The starting design is an antibody Fv modelled against a DUF6457 domain-containing protein from Demequina. It sits on a largely helical, acidic surface, with VH making most of the contacts and VL reaching a loop at the edge. All structures and outcomes here are a model's predictions, plausible but untested by experiment.

Target: MTEPATLDDWTAAVEAALGLAPGTVDTDAVLDLVREVAHGVMRPAGPIAAYLVGYAAGAARTDPHDGILAVEELVNGWESP

Starting design: VH: EVQLQQSGAELVKPGASVKLSCKASGYTFTYHSIHWVKQRPGRGLEWIGRIHPKYGWIKYNLKFKSKATLTVDKPSSTAYMQLSSLTSEDSAVYYCARGVYIYGIIIDYWGQGTTLTVSS VL: QAVVTQESALTTSPGETVTLTCRSSTGAVTENHFANWVQEKPRHLFTGLIGGTSIRVPGVPARFSGSLIGNKAALTITGAQTEDEAIYFCALVFNGVWVFGGGTKLTVL

Co-folded model of the target and the binder:
């Protein structure tokens, strides 16, 4: 009996299926971003922010960590509920 | 007011290592990155790299990847740059500067610089 | 890798408008290069002026503005003052890697 697939195994499979290099996504960074956006803005904003960061990095050929940092600065100044 | 206070001048021998410091105040240290820049007379400015204190994320200029090591100490709000295997080419003024990412990417506040002299 | 080029020197007079430019060896400068402008005054006094092409750092006088003109980033000083005499560096960001230009010495006579 083999070990169950890990999140890393799933992520690598998705990267391969999309034709992306291994390690394209920083999984821990994306999960932290989603959690911080969900808590600082609202739950559905998390996945939306992650998508927009990935889109900006691909479209603008920029470092996705820079996009994450920009979104987090926006969260830090966002009005509290 | 945002301030970046750098450590004092260093005089070191070739082959040694040195660790320069940059103490931040006037803002939440973990909210913004710290960049390091080298200036030699007549040579302009060279970007060494940056570190973000929250995640410890580092990006290096490839030229400096084996020369510089960037670290932070969150409790003291201090960033460090260690330079190894020093040669006369490492004699320069080194600056730390704050990076902000919202509304684009901006380096806004600079430290006063630390002069490093490597002499035989 | 990328080389960022600036005018080596420019001269202007108080009250005049002067424009400094910043060119990339890789092609046109775009918003995705996040052009920054930094002022160096004597005794290693560095001040960030502009980042993200056109975003003024808080406290920087309104006479400083950033833009894209043609294939270059530009810093425009509208109504130059004698205290604007300094060296001005641009920096462009390429996938998170910063490259500085050689600096422009601005003389205000």
């Amino acid at each position: 009996m083999t070990e169950p697939a890990t999140l890393d195994d799933w992520t690598a499979a998705v990267e391969a299926a999309l034709g992306l290099a291994p390690g394209t996504v920083d999984t821990d960074a994306v999960l932290d971003l989603v959690r911080e956006v969900a808590h600082g803005v609202m739950r559905p904003a998390g996945p939306i922010a992650a998508y927009l960061v990935g889109y900006a990095a691909g479209a603008a050929r920029t470092d996705p960590h820079d996009g994450i940092l920009a979104v987090e600065e926006l969260v830090n100044g966002w009005e509290s509920p | 007011e945002v301030q970046l206070q750098q450590s004092g001048a260093e005089l070191v021998k070739p082959g040694a290592s040195v660790k320069l410091s940059c103490k931040a105040s006037g803002y939440t240290f973990t909210y913004h990155s710290i960049h390091w820049v080298k200036q030699r007379p007549g040579r302009g400015l060279e970007w060494i790299g940056r570190i973000h204190p929250k995640y410890g994320w580092i990006k290096y200029n490839l030229k400096f990847k084996s020369k510089a090591t960037l670290t932070v100490d969150k409790p003291s709000s201090t960033a460090y740059m260690q330079l190894s295997s020093l040669t006369s080419e490492d004699s320069a003024v080194y600056y730390c500067a704050r990076g902000v990412y919202i509304y684009g990417i901006i380096i806004d506040y600079w430290g006063q610089g630390t002069t490093l002299t490597v002499s035989s | 890798q990328a080389v960022v080029t600036q005018e080596s020197a420019l001269t202007t007079s108080p009250g005049e408008t002067v424009t400094l430019t910043c060119r990339s060896s890789t092609g046109a400068v775009t918003e995705n290069h996040f052009a920054n402008w930094v002022q160096e005054k004597p005794r290693h006094l560095f001040t960030g002026l502009i980042g993200g092409t056109s975003i003024r750092v808080p406290g920087v006088p309104a006479r400083f503005s950033g833009s894209l003109i043609g294939n270059k980033a530009a810093l425009t000083i509208t109504g130059a003052q004698t205290e604007d005499e300094a060296i001005y560096f641009c920096a462009l960001v390429f996938n998170g890697v910063w490259v500085f230009g050689g600096g422009t010495k601005l003389t205000v006579l």

Numbering runs sequentially along each chain. Binder residues carry VH or VL, and residues without a prefix are the target's. CDR-H2 lays aromatic rings against A29, H65, I68 and L69, while its basic side chains pair with E36, D63, D66 and E72. CDR-H3 follows the helix from D66 to L74, hydrogen bonding to E73 through its backbone.

Q: VH K54 forms salt bridges with E36 and E72, while VH I102 rests on E73 and L74 and bonds to E73 through its backbone. What does VH K54Y/I102Y do?

A: It is predicted to impair binding severely, and the starting design remains the current lead. No reliable pose emerges. Losing the charge beside two glutamates is a plausible cause, though either change could contribute.

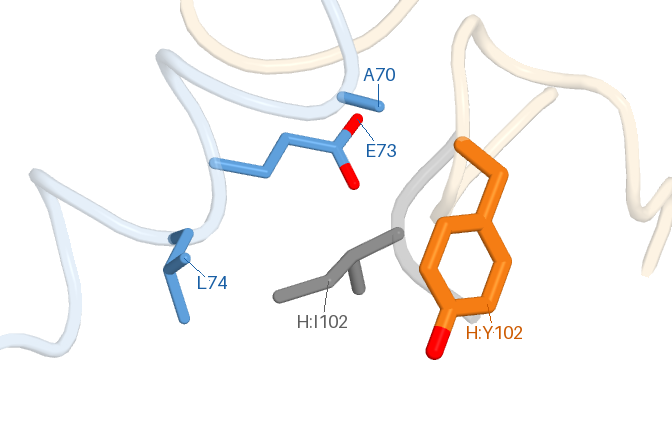
VH I102Y laid onto the earlier pose near A70, E73 and L74, with the old side chain gray, the new one orange and target residues blue. Only one of the repeated predictions is pictured each time, with dashes for its possible hydrogen bonds; the text counts only contacts that most of the models share.

Q: In CDR-H2, VH Y55 lies against L69 and E72 and hydrogen bonds to the latter. How does VH Y55R fare?

A: Predicted affinity increases, and this design becomes the current lead. The arginine forms salt bridges with D32 and E72, suggesting that a long, positive side chain suits the space between these acids better than a neutral ring.

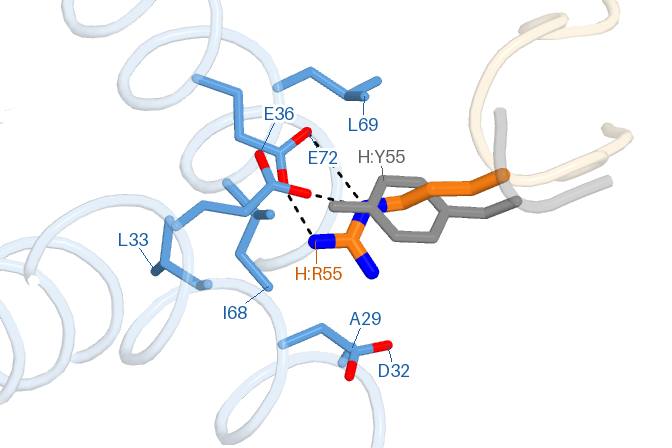
VH Y55R among D32, L69 and E72.

Q: VH H52 contacts L69, while VH G99 and VH V100 in CDR-H3 only graze E73. What follows from VH H52L/G99Q/V100R?

A: The design ranks far lower and cannot be placed with confidence. Larger side chains at the base of CDR-H3 may distort the loop, but their effect cannot be separated from losing the histidine.

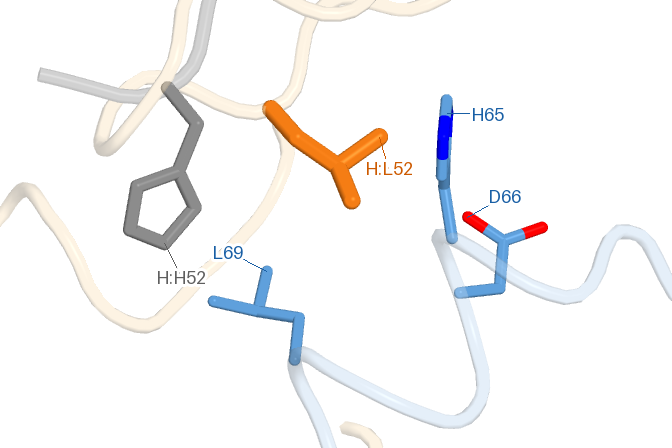
VH H52L beside H65, D66 and L69.

Q: VL N32, in CDR-L1, rests against A60. What is the effect of VL N32S?

A: Predicted affinity is about the same, so the current lead stays. The shorter serine only brushes A60 and T62, which suggests that the asparagine's contact contributes little.

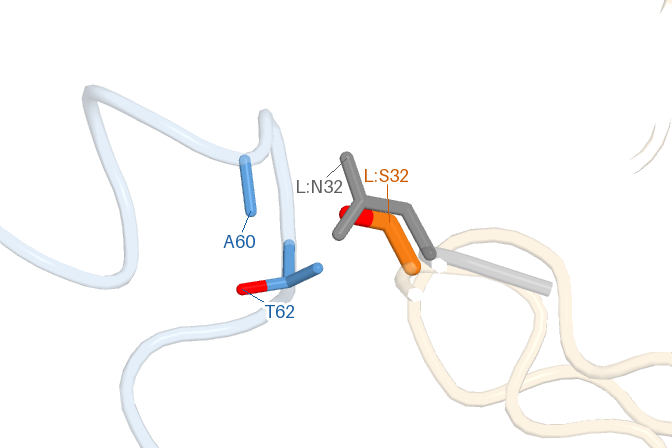
VL N32S near A60 and T62.

Q: What if that same asparagine against A60 becomes an acid, through VL N32D?

A: The design ranks about level and is not kept. Aspartate retains the A60 contact, and VH K54 now leans on E72. This peripheral spot seems to tolerate a negative charge.

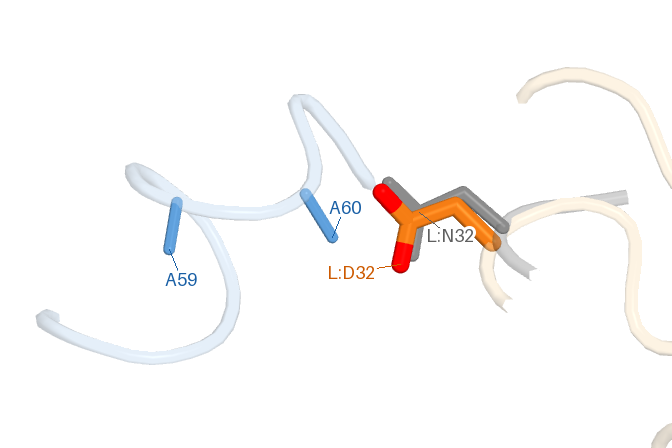
VL N32D next to A59 and A60.

Q: VH Y31, in CDR-H1, lies on N76. Does removing its hydroxyl with VH Y31F matter?

A: Predicted binding is essentially unchanged, and the tyrosine stays. Phenylalanine still meets N76, so the hydroxyl appears dispensable. Elsewhere, VH R55 gains a hydrogen bond to the A29 backbone.

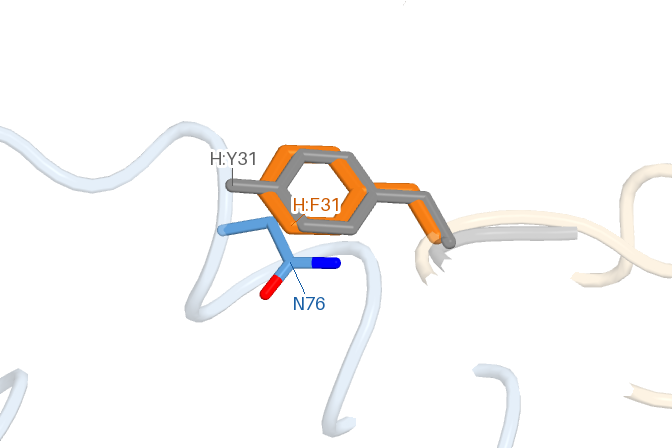
VH Y31F against N76.

Q: VH W57 covers A29, H65, I68 and L69, and VH V100 skims E73. How does VH W57F/V100S compare?

A: It is predicted to bind more weakly and is dropped. Both new residues keep the old contacts, and VH R55 and VH Y101 settle against D32 and E73, respectively. However, VH H32 loses its hydrogen bond and packing with E73. That loss may explain the decline, though either change could cause it.

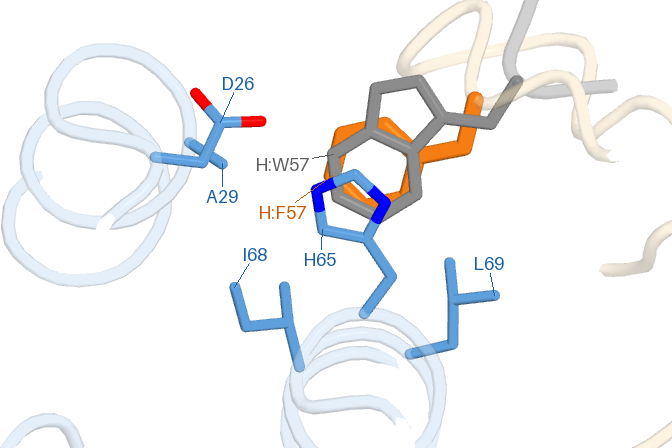
VH W57F over A29, H65, I68 and L69.

Q: In the current lead, VH K54 pairs with E36, and VH I102 touches E73 and L74 with a backbone bond to E73. What comes of VH K54R/I102A?

A: The pair is predicted to improve binding, and both changes carry forward. Arginine bridges E36 and E72, while alanine keeps the backbone bond and the L74 contact. VH Y101 now meets E73, VH Y103 meets L74, and VH R55 bonds to the A29 backbone. The arginine's reach and extra room for CDR-H3 may both help, but neither is tested alone.

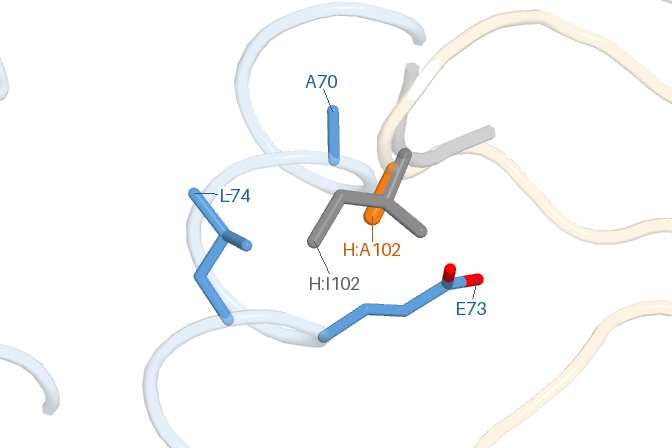
VH I102A beside A70, E73 and L74.

Q: VH R50 forms a salt bridge with D66, and VH A102 touches L74 while its backbone bonds to E73. Where does VH R50T/A102Y rank?

A: It ranks far lower, with no dependable pose. Threonine cannot replace the salt bridge, and tyrosine may crowd the helix, so both are plausible causes.

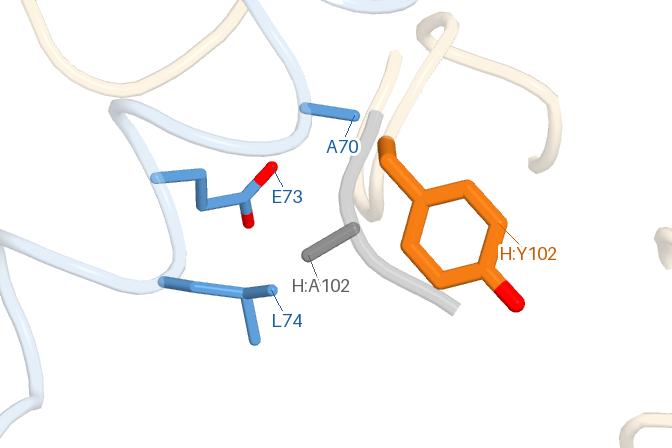
VH A102Y near A70, E73 and L74.

Q: VH Y101 lies along D66, L69, A70 and E73, with a backbone bond to E73. What does VH Y101R do?

A: Predicted affinity decreases sharply, and the model finds no convincing placement. Despite the nearby acids, this position probably needs the ring's broad surface against L69 and A70, which a flexible, charged chain replaces poorly.

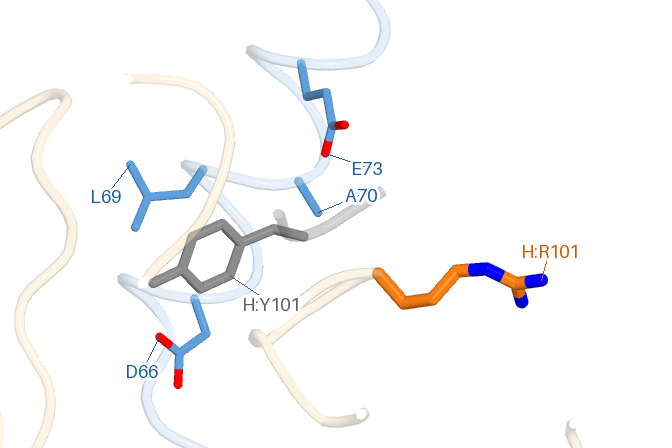
VH Y101R along D66, L69, A70 and E73.

Q: VH Y31 touches N76, VH R54 bridges E36 and E72, and VL G96 in CDR-L3 just reaches D63 and D66. How does VH Y31F/R54E with VL G96R fare?

A: It is predicted to bind far more weakly, and its pose is uncertain. VH Y31F is neutral in an earlier design, so suspicion falls on placing a glutamate between two acids, or on crowding where the glycine is replaced.

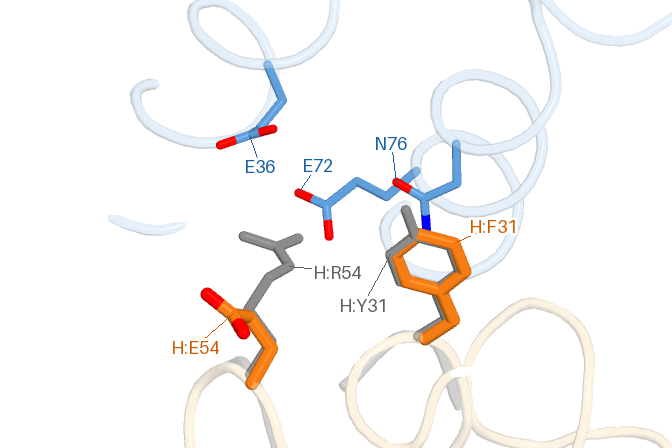
VH Y31F/R54E laid onto the earlier pose near E36, E72 and N76.

Q: VH R55 pairs with D32 and E72 and bonds to the A29 backbone, VH V100 grazes E73, and VH Y103 rests on L74. What follows from VH R55T/V100W/Y103T?

A: This design ranks far below the current lead, without a trustworthy pose. The short threonines probably give up the salt bridges and L74 packing, and tryptophan may strain the loop. Their separate shares are unknown.

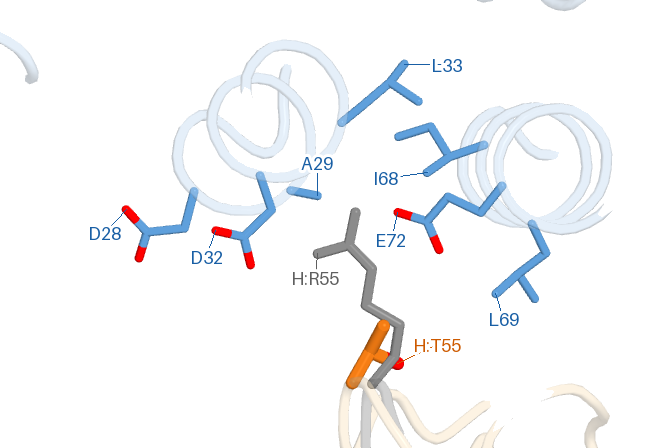
VH R55T among A29, D32 and E72.

Q: VH A102 contacts L74 and holds E73 through its backbone. What is the effect of VH A102W?

A: The change is predicted to impair binding. Tryptophan keeps both contacts, but VH Y103 comes away from L74. Bulk here seems to displace a neighbour without adding anything in return.

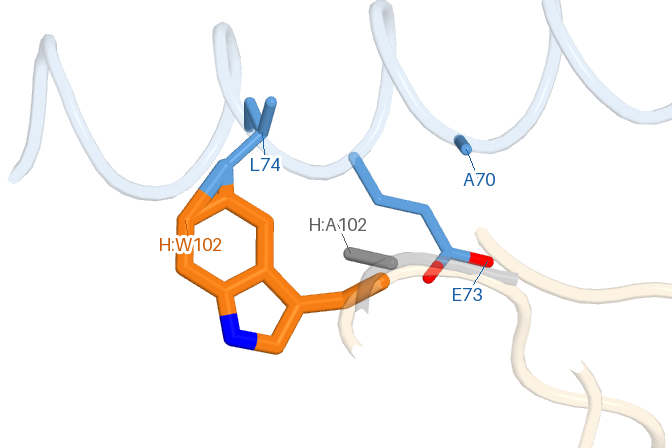
VH A102W facing A70, E73 and L74.

Q: VH W57 spans A29, H65, I68 and L69, VL N32 touches A60, and VL N95 in CDR-L3 bonds to the D63 backbone. What does VH W57F with VL N32S/N95I do?

A: The design is predicted to bind more tightly and becomes the current lead. Phenylalanine covers the same patch, serine touches A60 and bonds to its backbone, and isoleucine rests against D63. VH R50 regains a salt bridge to D63, and VH R55 settles onto L69 and E72. A closer fit around the target loop may be responsible, but no single change can take the credit.

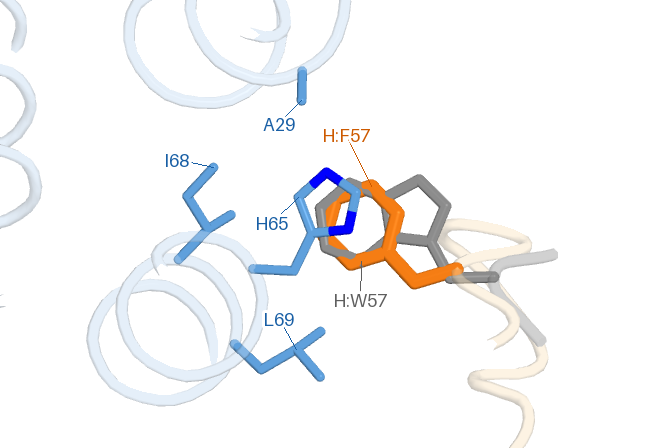
VH W57F against A29, H65, I68 and L69.

Q: VH F57 now covers that patch, and VH K59 pairs with D63. How does VH F57W/K59S compare?

A: It ranks about the same, so the current lead holds. Tryptophan touches the same residues, while serine makes no steady contact. VH R50 loses D63, and VH R55 loses its packing on L69 and E72. The contacts do not explain why these losses cost so little.

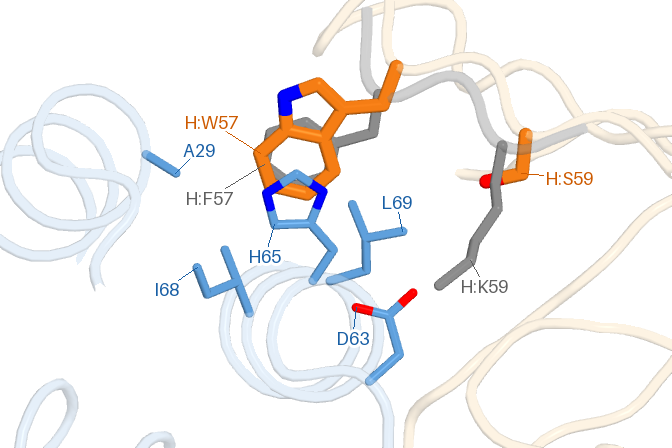
VH F57W/K59S near A29, D63, H65, I68 and L69.

Q: VH Y31 meets N76, VH G99 skims E73, and VL F34 lies on T62. What comes of VH Y31W/G99R with VL F34Y?

A: Predicted affinity decreases. Both new rings keep their partners and arginine pairs with D66, but packing is lost between VH H32 and E73 and between VH I105 and D66. Accommodating the arginine may cost more than its salt bridge returns, although the ring changes could also matter.

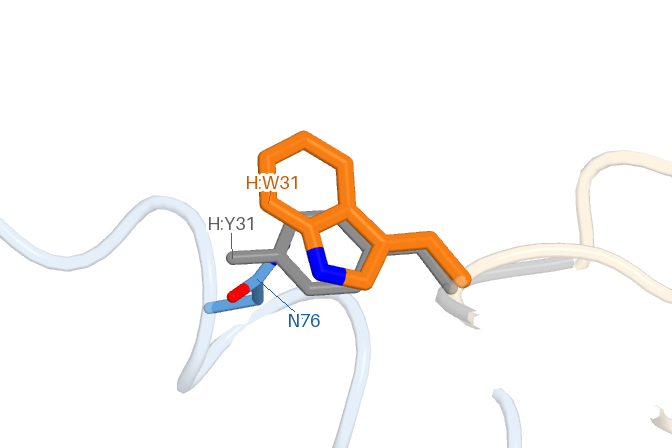
VH Y31W beside N76.

Q: VH R55 bonds to the A29 backbone, lies on L69 and pairs with E72. VH V100 brushes E73, and VH A102 touches L74 with a backbone bond to E73. Where does VH R55I/V100L/A102P rank?

A: It ranks much lower, and no clear pose is found. Isoleucine has no charge to offer E72, and proline lacks the backbone NH that could donate to E73. Either may contribute, and the leucine's role is unknown.

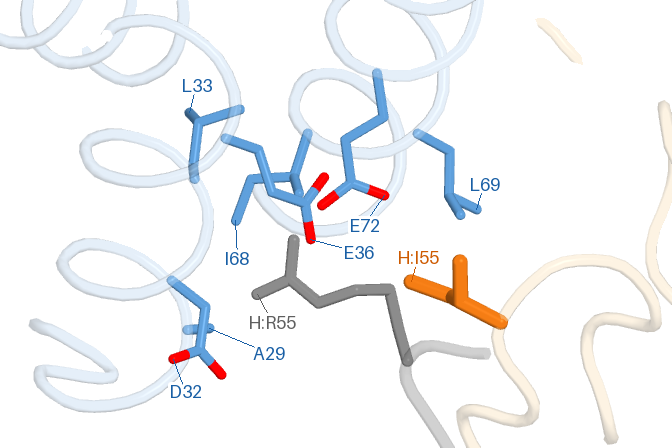
VH R55I among A29, D32, L69 and E72.

Q: VH I105, in CDR-H3, sits against D66. What does shortening it with VH I105V do?

A: Predicted affinity hardly moves, and the change is not kept. Valine only just reaches D66 and VH Y103 leaves L74, suggesting that neither contact is decisive. That lost L74 contact may therefore be only part of the explanation for VH A102W.

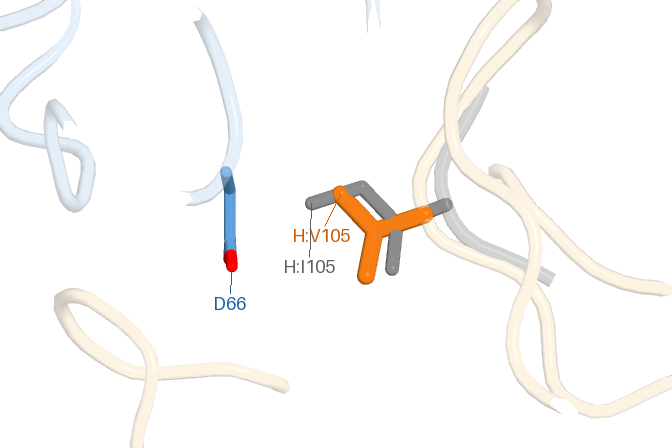
VH I105V next to D66.

The best design overall carries VH K54R/Y55R/W57F/I102A and VL N32S/N95I. It ranks far higher than the start, and its interface is predicted with moderate confidence.

Final design: VH: EVQLQQSGAELVKPGASVKLSCKASGYTFTYHSIHWVKQRPGRGLEWIGRIHPRRGFIKYNLKFKSKATLTVDKPSSTAYMQLSSLTSEDSAVYYCARGVYAYGIIIDYWGQGTTLTVSS VL: QAVVTQESALTTSPGETVTLTCRSSTGAVTESHFANWVQEKPRHLFTGLIGGTSIRVPGVPARFSGSLIGNKAALTITGAQTEDEAIYFCALVFIGVWVFGGGTKLTVL

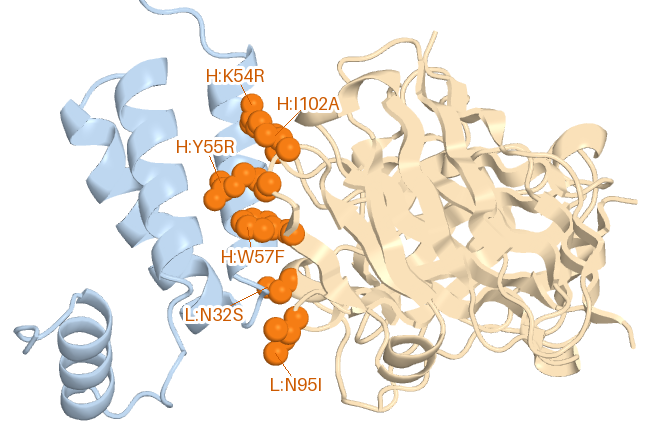
The final complex, with the target pale blue, the binder pale orange and side chains that differ from the start as orange spheres.

Against this target, the predictions favor positive side chains in CDR-H2 around an aromatic core. Arginine at VH 55, beside E72, has the clearest support, while VH R54 bridges E36 and E72 and VH R50 pairs with D63 and D66. The surface around L69 suits rings: tyrosine at VH 101, and phenylalanine or tryptophan at VH 57. At VH 102, the model favors a small residue whose backbone can bond to E73, which VH H32 also holds.

The edges appear more forgiving. VH 31 accepts tyrosine or phenylalanine, VH 105 isoleucine or valine, and VL 32 several small polar residues. VL S32 and VL I95 are favored as a set with VH F57.

The predictions argue against trading VH Y101 for arginine or putting a bulky ring at VH 102. Less directly, since these changes come in combinations, they disfavor removing positive charge at VH 50, 54 or 55, enlarging VH G99 or VH V100, and placing proline at VH 102. Positive charge is expected to help where it reaches an acid and leaves the packing along the helix intact.